Biochemist: The target is cysteine-rich DPF motif domain-containing protein 1 from Schistosoma.

Target sequence: MSSEIQNELFHCSVCDLKIRYDYKGDKPPFFKKDIKLLESVYCIRDPFADDNLGGIILGGDCSVCRRSVCISQDCSTYNMKRYCICCAKNEHGSS

Starting antibody Fv: VH: QVQLVQSGAEVKKPGSSVKVSCKASGGKFKHYSFSWVRQAPGQGLEYLGEVLPLFGLANYNKKFKGRVTITADKSTSTAYMELSSLRSEDTAVYYCARSTFYYFRLDDDPDYWGQGTMVTVSS VL: DVVMTQSPLSLPVTLGQPASISCRSSQSLLDDYGDIYLNWFQQRPGQSPRRLIYKVSNRDSGVPDRFSGSGSGTDFTLKISRVEAEDVGVYYCMQSSKSPPTFGQGTKLEIK

The predicted pose of the binder on its target:
Amino acid sequence: MSSEIQNELFHCSVCDLKIRYDYKGDKPPFFKKDIKLLESVYCIRDPFADDNLGGIILGGDCSVCRRSVCISQDCSTYNMKRYCICCAKNEHGSS
Amino acid sequence: QVQLVQSGAEVKKPGSSVKVSCKASGGKFKHYSFSWVRQAPGQGLEYLGEVLPLFGLANYNKKFKGRVTITADKSTSTAYMELSSLRSEDTAVYYCARSTFYYFRLDDDPDYWGQGTMVTVSS
Amino acid sequence: DVVMTQSPLSLPVTLGQPASISCRSSQSLLDDYGDIYLNWFQQRPGQSPRRLIYKVSNRDSGVPDRFSGSGSGTDFTLKISRVEAEDVGVYYCMQSSKSPPTFGQGTKLEIK
Repeated sequence: MSSEIQNELFHCSVCDLKIRYDYKGDKPPFFKKDIKLLESVYCIRDPFADDNLGGIILGGDCSVCRRSVCISQDCSTYNMKRYCICCAKNEHGSS
Repeated sequence: QVQLVQSGAEVKKPGSSVKVSCKASGGKFKHYSFSWVRQAPGQGLEYLGEVLPLFGLANYNKKFKGRVTITADKSTSTAYMELSSLRSEDTAVYYCARSTFYYFRLDDDPDYWGQGTMVTVSS
Repeated sequence: DVVMTQSPLSLPVTLGQPASISCRSSQSLLDDYGDIYLNWFQQRPGQSPRRLIYKVSNRDSGVPDRFSGSGSGTDFTLKISRVEAEDVGVYYCMQSSKSPPTFGQGTKLEIK
């Protein structure tokens, strides 16, 4: 047990959620399809899936203020980009 | 201060269903997993499954072959376990527990259990 | 599923004497990060279970230091250095390294 492979901690700036994540980026290696996401995300392997496949997106960085926020509707919204709830209110309108 | 309060005892007939509630206090409900464990009279502990309220994901012990449904309601900070097609061997005390098991890997999270709910299945 | 086997299943002990409970898993509990999620629970008569030890050897808050856990691979031990009357109950090992989590059969500790 000489090394920790990764001890990275995701932290939601709104609700203070703290979870260890397995990957940050736009091409998670453990998703069922080999796809490139539109934005970098924080994700974990799906702990309920078969050993080799599946992932869960924890959250991402707000497209405006850049703070990390989880996927909870109380904390962020996703409309092609992720916005924290505060910045999402500023993006409200007819666009 | 976390506290898990479960719904009261139930007496059910074979073939019916039971839904047990587990209300959590102390905040941060969506940050934790909630597990269900049962104990038949004079027997050991058996894992039924768990739910992650943040993701709406549930895992089940396959022994129950789809008879178990575990859900969470974030607005009321309440986890639920429903067991269908009840049999006499389902007579047990059913416990809910927070962050006892597999998830998040936050090693120092405190262990919390509900008081248990007796479910009796008899004709 | 990982089978957890405890021994002994019944453990009569004289007050003040040590007690030792063994737990063996059917496969290694070492995960990809080098951690072992092997826990010990106590269930006093008429009460809900209580976690005593997490990750093999770490005592939960409020657990007396007379309780200790050890082990590696597939073989794990819970020790009580000096048994007290309040220690009466059933002790379970439980693994959550592999899905689904599984419990040992339990060890009933009694004062003789």

All structures and binding effects discussed here are computed, not measured.

Numbering each chain sequentially, with H: for heavy, L: for light and no prefix for the target, what does H:L54S/H:Y102E/H:R105E do?

Structural biologist: Predicted binding is far weaker. In the parent sequence, H:L54 rests against L17 and S72, H:Y102 lies on P47, and H:R105 has no lasting partner. The mutant cannot be placed reliably, so I can only infer that losing hydrophobic surface or adding negative charge is costly.

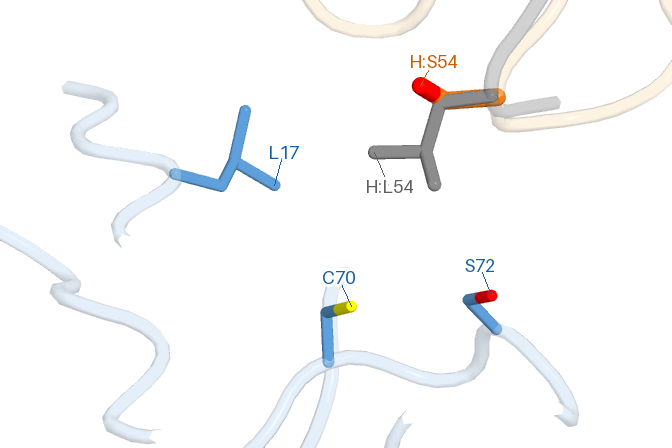
H:L54S near L17, C70 and S72, with the old side chain gray, the new one orange and target residues blue. Throughout, dashed lines are the polar contacts of just the one model drawn; a bond that most other predictions lack is treated as absent in the text.

Biochemist: What about H:K30Y/H:H31R/H:Y103L?

Structural biologist: It ranks far lower. Originally, H:K30 lies against C15 and hydrogen-bonds to S72, H:H31 covers C15 and L17, and H:Y103 meets P47 and F48. Two separate patches change at once, and without a trustworthy model of the mutant, neither can be singled out.

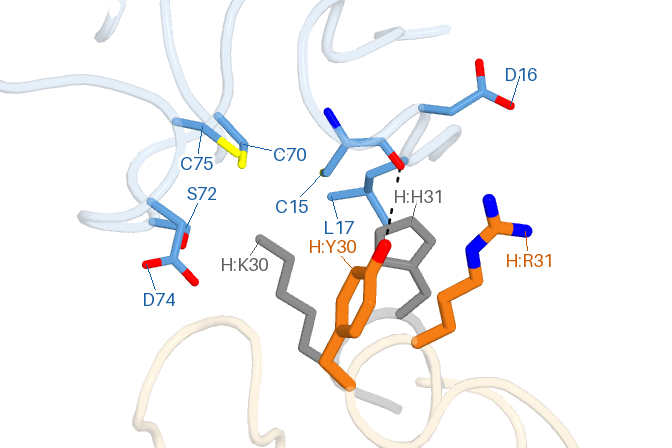
H:K30Y/H:H31R beside target C15, L17 and S72.

Biochemist: And H:K28R/H:K30I/H:L52M?

Structural biologist: It ranks about level, so the parent sequence stays. H:R28 grazes C15 instead of D16. H:I30 cannot make lysine's hydrogen bond and only brushes S72, and H:L54 leaves L17. However, the flexible H:M52 settles against F48, which leucine hardly reaches, perhaps offsetting those losses.

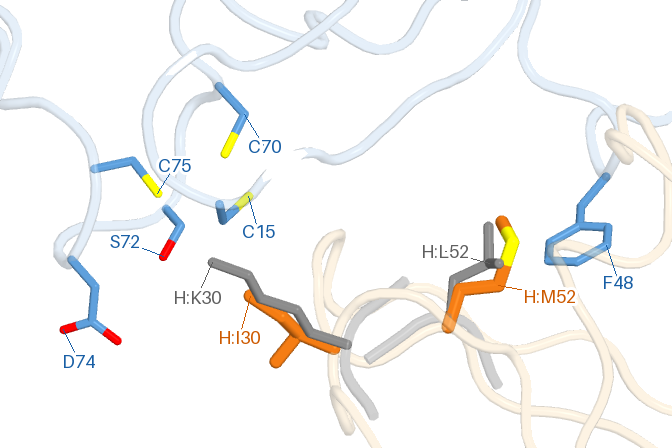
H:K30I/H:L52M with target C15, F48 and S72.

Biochemist: How does H:F55G/H:L57I/H:Y103W fare?

Structural biologist: It is expected to hurt badly. H:F55 in CDR-H2 normally sits on a hydrophobic cluster of I56, L58 and I71, with H:L57 also against I56. Glycine removes that ring, while tryptophan adds bulk beside P47 and F48. Either could matter, but the new binding geometry is uncertain.

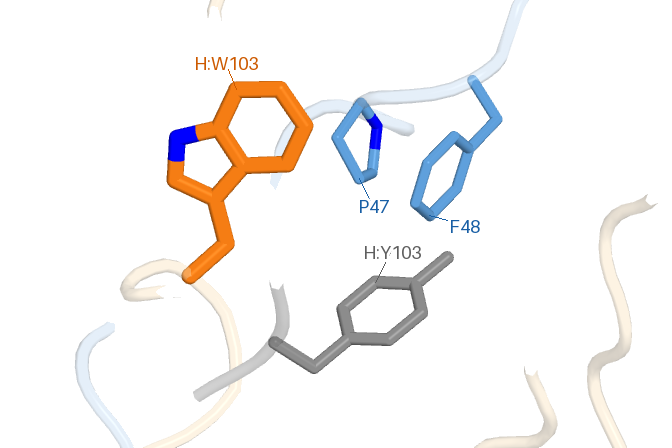
H:Y103W beside target P47 and F48.

Biochemist: What happens with H:H31L/H:Y103V/L:L30Y?

Structural biologist: Predicted binding is much weaker, and no convincing complex emerges. L:L30 has no regular contact to lose. That suggests, without proving, that the cost comes from replacing the ring of H:H31, on C15 and L17, or of H:Y103, on P47 and F48.

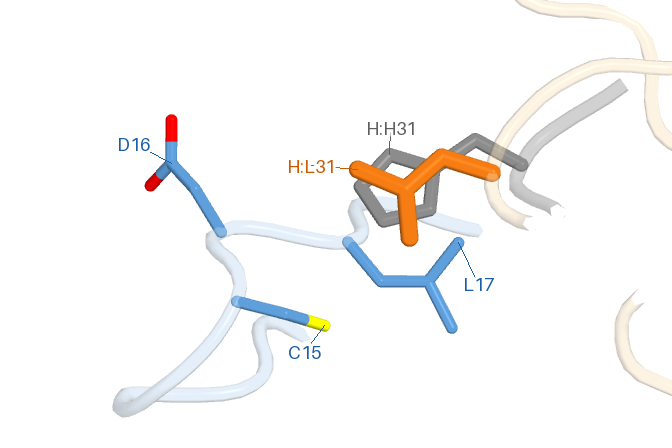
H:H31L beside target C15, D16 and L17.

Biochemist: And with H:Y103E/H:F104I/L:S97L?

Structural biologist: Predicted binding is essentially unchanged, and the mutant is not kept. H:E103 leaves tyrosine's site on P47 and F48 for I19, previously the partner of H:F104. H:I104 just grazes R20, and L:L97, like serine, makes no consistent contact. CDR-H3 appears adaptable, and H:Y103 is not indispensable.

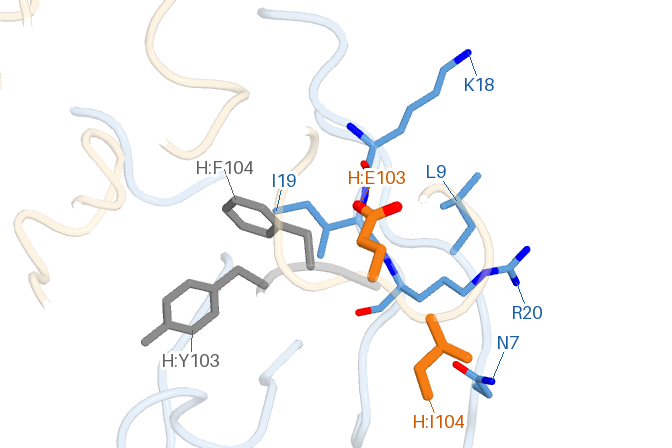
H:Y103E/H:F104I near target I19 and R20, with the old binder overlaid on the new pose.

Biochemist: What does L:S97V/L:S99A/L:P100T do?

Structural biologist: It ranks higher and becomes the parent sequence. None of these CDR-L3 positions steadily engages the target beforehand, and afterwards only L:A99 reaches it, lightly brushing F48 and D50. A methyl group may suit the aromatic F48, or replacing proline may reshape the loop, but such slight contacts do not really explain the gain.

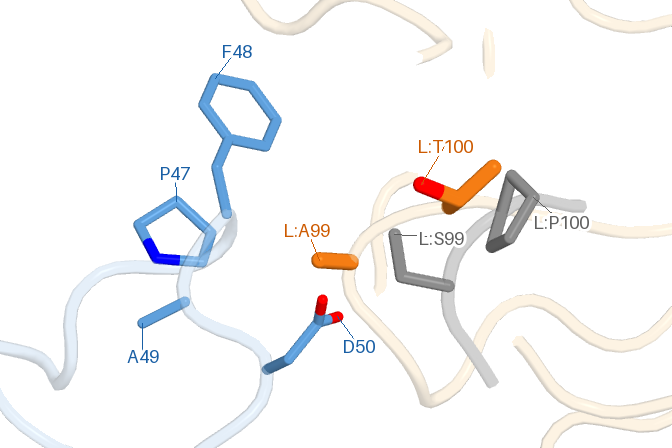
L:S99A/L:P100T near target P47, F48 and D50.

Biochemist: From that parent, what about H:F104T/H:R105E?

Structural biologist: It is expected to make little difference and is set aside. H:E105 forms a salt bridge with R20, where arginine has no stable partner. But the smaller H:T104 only skims K18 and I19, giving up phenylalanine's packing, and H:Y103 shifts from P47 to I19. Gains and losses may cancel.

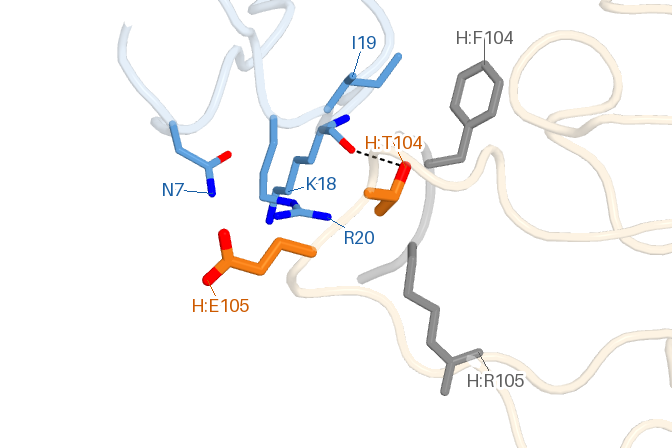
H:F104T/H:R105E beside target K18, I19 and R20.

Biochemist: How about H:F101V/L:Y33L?

Structural biologist: Predicted binding is weaker. In this parent, H:F101 lies on P47 and F48, while L:Y33 rests on N7 and hydrogen-bonds to D22. Valine loses that packing, and leucine, lacking a hydroxyl, merely grazes I5 and R45. The salt bridge from L:D35 to R20 also goes, and a new one from H:R105 to D22 apparently cannot compensate.

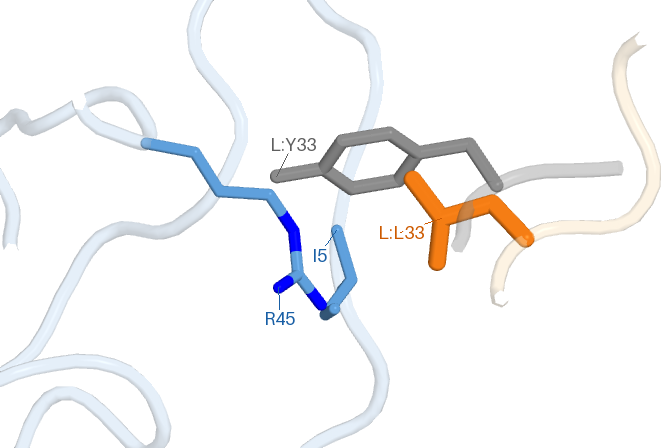
L:Y33L near target I5 and R45, with the old binder overlaid on the new pose.

Biochemist: What is the prediction for H:H31W/H:F55M/H:R105W?

Structural biologist: It ranks far lower, with no dependable placement on the target. Tryptophan may be too large where H:H31 meets L17, and methionine may cover I56, L58 and I71 less well than a flat ring. H:R105 has no firm contact to lose, though extra bulk there could also interfere.

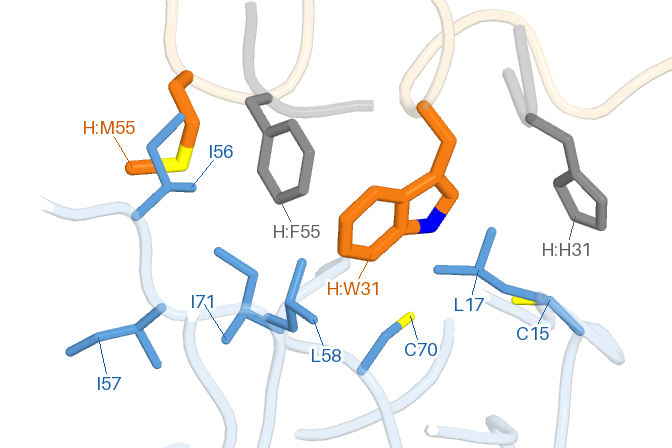
H:H31W/H:F55M with target L17, I56, L58 and I71.

Biochemist: And for H:K28I/H:R105E?

Structural biologist: The ranking hardly moves, so the parent sequence stands. Neither original residue holds the target, whereas H:I28 brushes C15 and H:E105 again pairs with R20. H:K30 gains a salt bridge to D74, and H:Y103 trades P47 for R20. The new ion pairs bring no net predicted benefit, possibly because charged groups must shed water to form them.

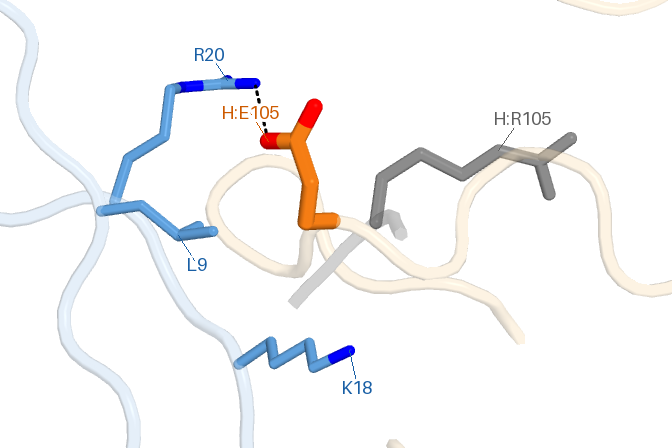
H:R105E near target L9, K18 and R20, with the old binder overlaid on the new pose.

Biochemist: What about H:F104T/L:P101K?

Structural biologist: Predicted binding is stronger, and both mutations join the parent sequence. H:T104 keeps phenylalanine's contact with I19, and its backbone now hydrogen-bonds to that of R20, in a target strand. H:R105 lies along R20 and hydrogen-bonds to its backbone and to N7, although L:D35 loses its salt bridge with R20.

Threonine favors extended backbones and may help the loop align with the strand. Yet it gives no gain alongside H:R105E, so keeping arginine may matter. L:K101, like the proline, has no persistent contact, but could act indirectly.

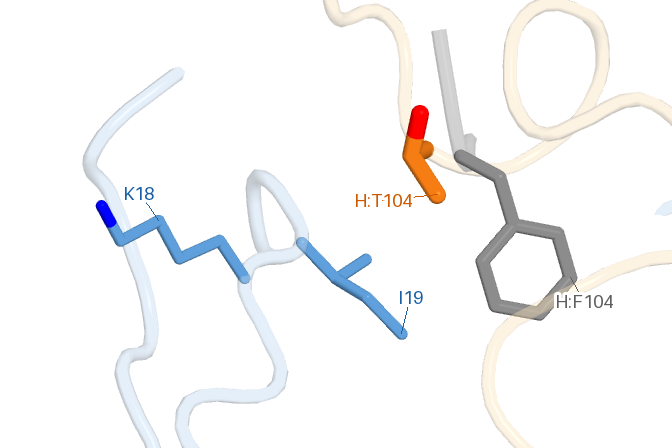
H:F104T beside target K18 and I19.

Biochemist: On that background, what does H:K30S/H:N59I do?

Structural biologist: It is expected to hurt greatly. Serine is probably too short to reproduce the contacts of H:K30 with C15 and S72, but the earlier mutant containing H:K30I loses most of those and holds level. That casts suspicion on replacing H:N59, which lies against F48. The modelled complex is too uncertain to settle it.

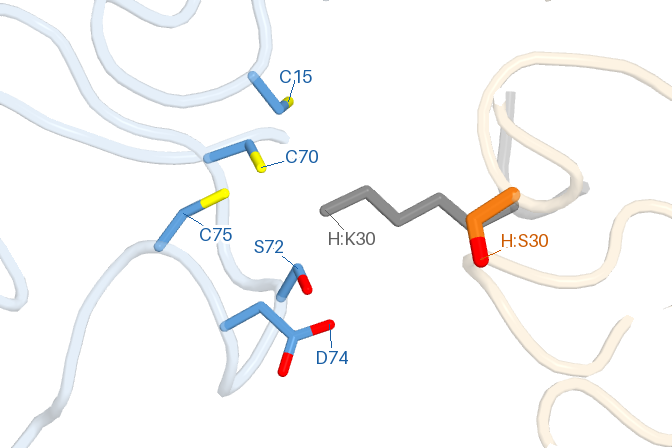
H:K30S near target C15, S72 and D74.

Biochemist: How does H:N59M/L:A99V compare?

Structural biologist: It ranks much lower. Both parent residues rest on F48. H:M59 still does, but L:V99 loses it and only grazes P47, while H:L54 regains L17. Branched valine may not fit alanine's space, or asparagine's polar amide may be needed. These modest contact changes do not account for so large a drop.

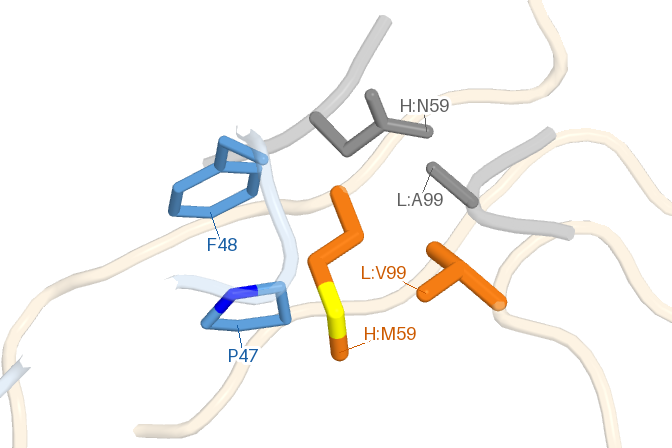
H:N59M/L:A99V beside target P47 and F48.

Biochemist: And H:F55Y/L:A99W?

Structural biologist: Predicted binding is far weaker, despite added local contacts. H:Y55 keeps I56, L58 and I71, reaches I19 and hydrogen-bonds to the L58 backbone, while L:W99 covers P47 as well as F48. Elsewhere, H:T104 and H:K28 lose their hydrogen bonds to the backbones of R20 and C15, respectively, and H:K30 loses its packing against S72. The extra bulk may push the partners out of alignment.

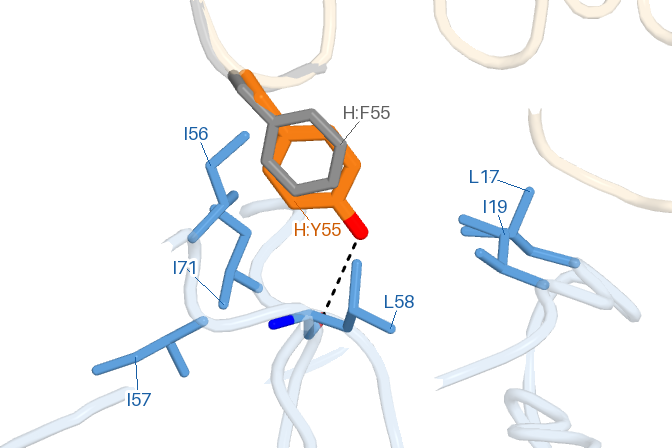
H:F55Y among target I19, I56, L58 and I71.

Biochemist: Which design ranks highest overall?

Structural biologist: The one carrying H:F104T/L:S97V/L:S99A/L:P100T/L:P101K. Its predicted binding is far stronger than the starting antibody's, and its interface is modelled with confidence.

Its sequence: VH: QVQLVQSGAEVKKPGSSVKVSCKASGGKFKHYSFSWVRQAPGQGLEYLGEVLPLFGLANYNKKFKGRVTITADKSTSTAYMELSSLRSEDTAVYYCARSTFYYTRLDDDPDYWGQGTMVTVSS VL: DVVMTQSPLSLPVTLGQPASISCRSSQSLLDDYGDIYLNWFQQRPGQSPRRLIYKVSNRDSGVPDRFSGSGSGTDFTLKISRVEAEDVGVYYCMQSVKATKTFGQGTKLEIK

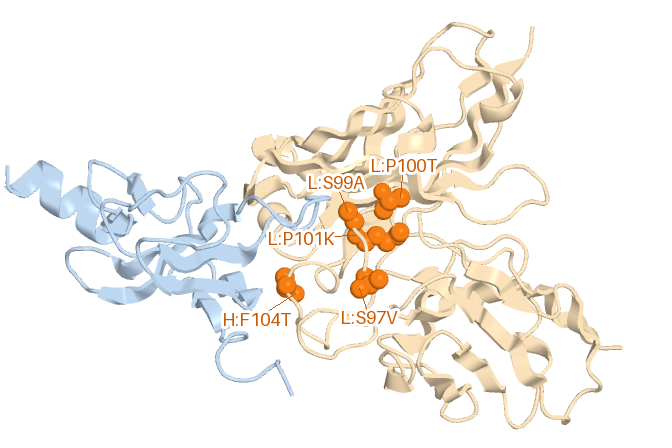
The whole final complex, with the target pale blue, the binder pale orange and side chains that differ from the start as orange spheres.

Biochemist: So what does this target want from a binder?

Structural biologist: The predictions favor phenylalanine at H:55 on I56, L58 and I71, with H:H31 against C15 and L17 and H:K30 reaching S72. Around F48, they favor leucines at H:52 and H:57, polar H:E50 and H:N59, and a small alanine at L:99.

Along the target strand, the preferred combination is H:T104, bonding backbone to backbone with R20, and H:R105, engaging N7, R20 and D22. H:L106 adds nonpolar contact with L9, K18 and R20. From the light chain, L:Y33 hydrogen-bonds to D22 and acidic L:D32 pairs with R45.

The predictions argue against replacing H:H31, H:F55 or H:N59, or adding bulk at L:99. Every such mutant ranks far lower, though each carries other mutations too. Extra salt bridges or larger rings do not ensure stronger predicted binding, so judge each new contact by what it displaces elsewhere.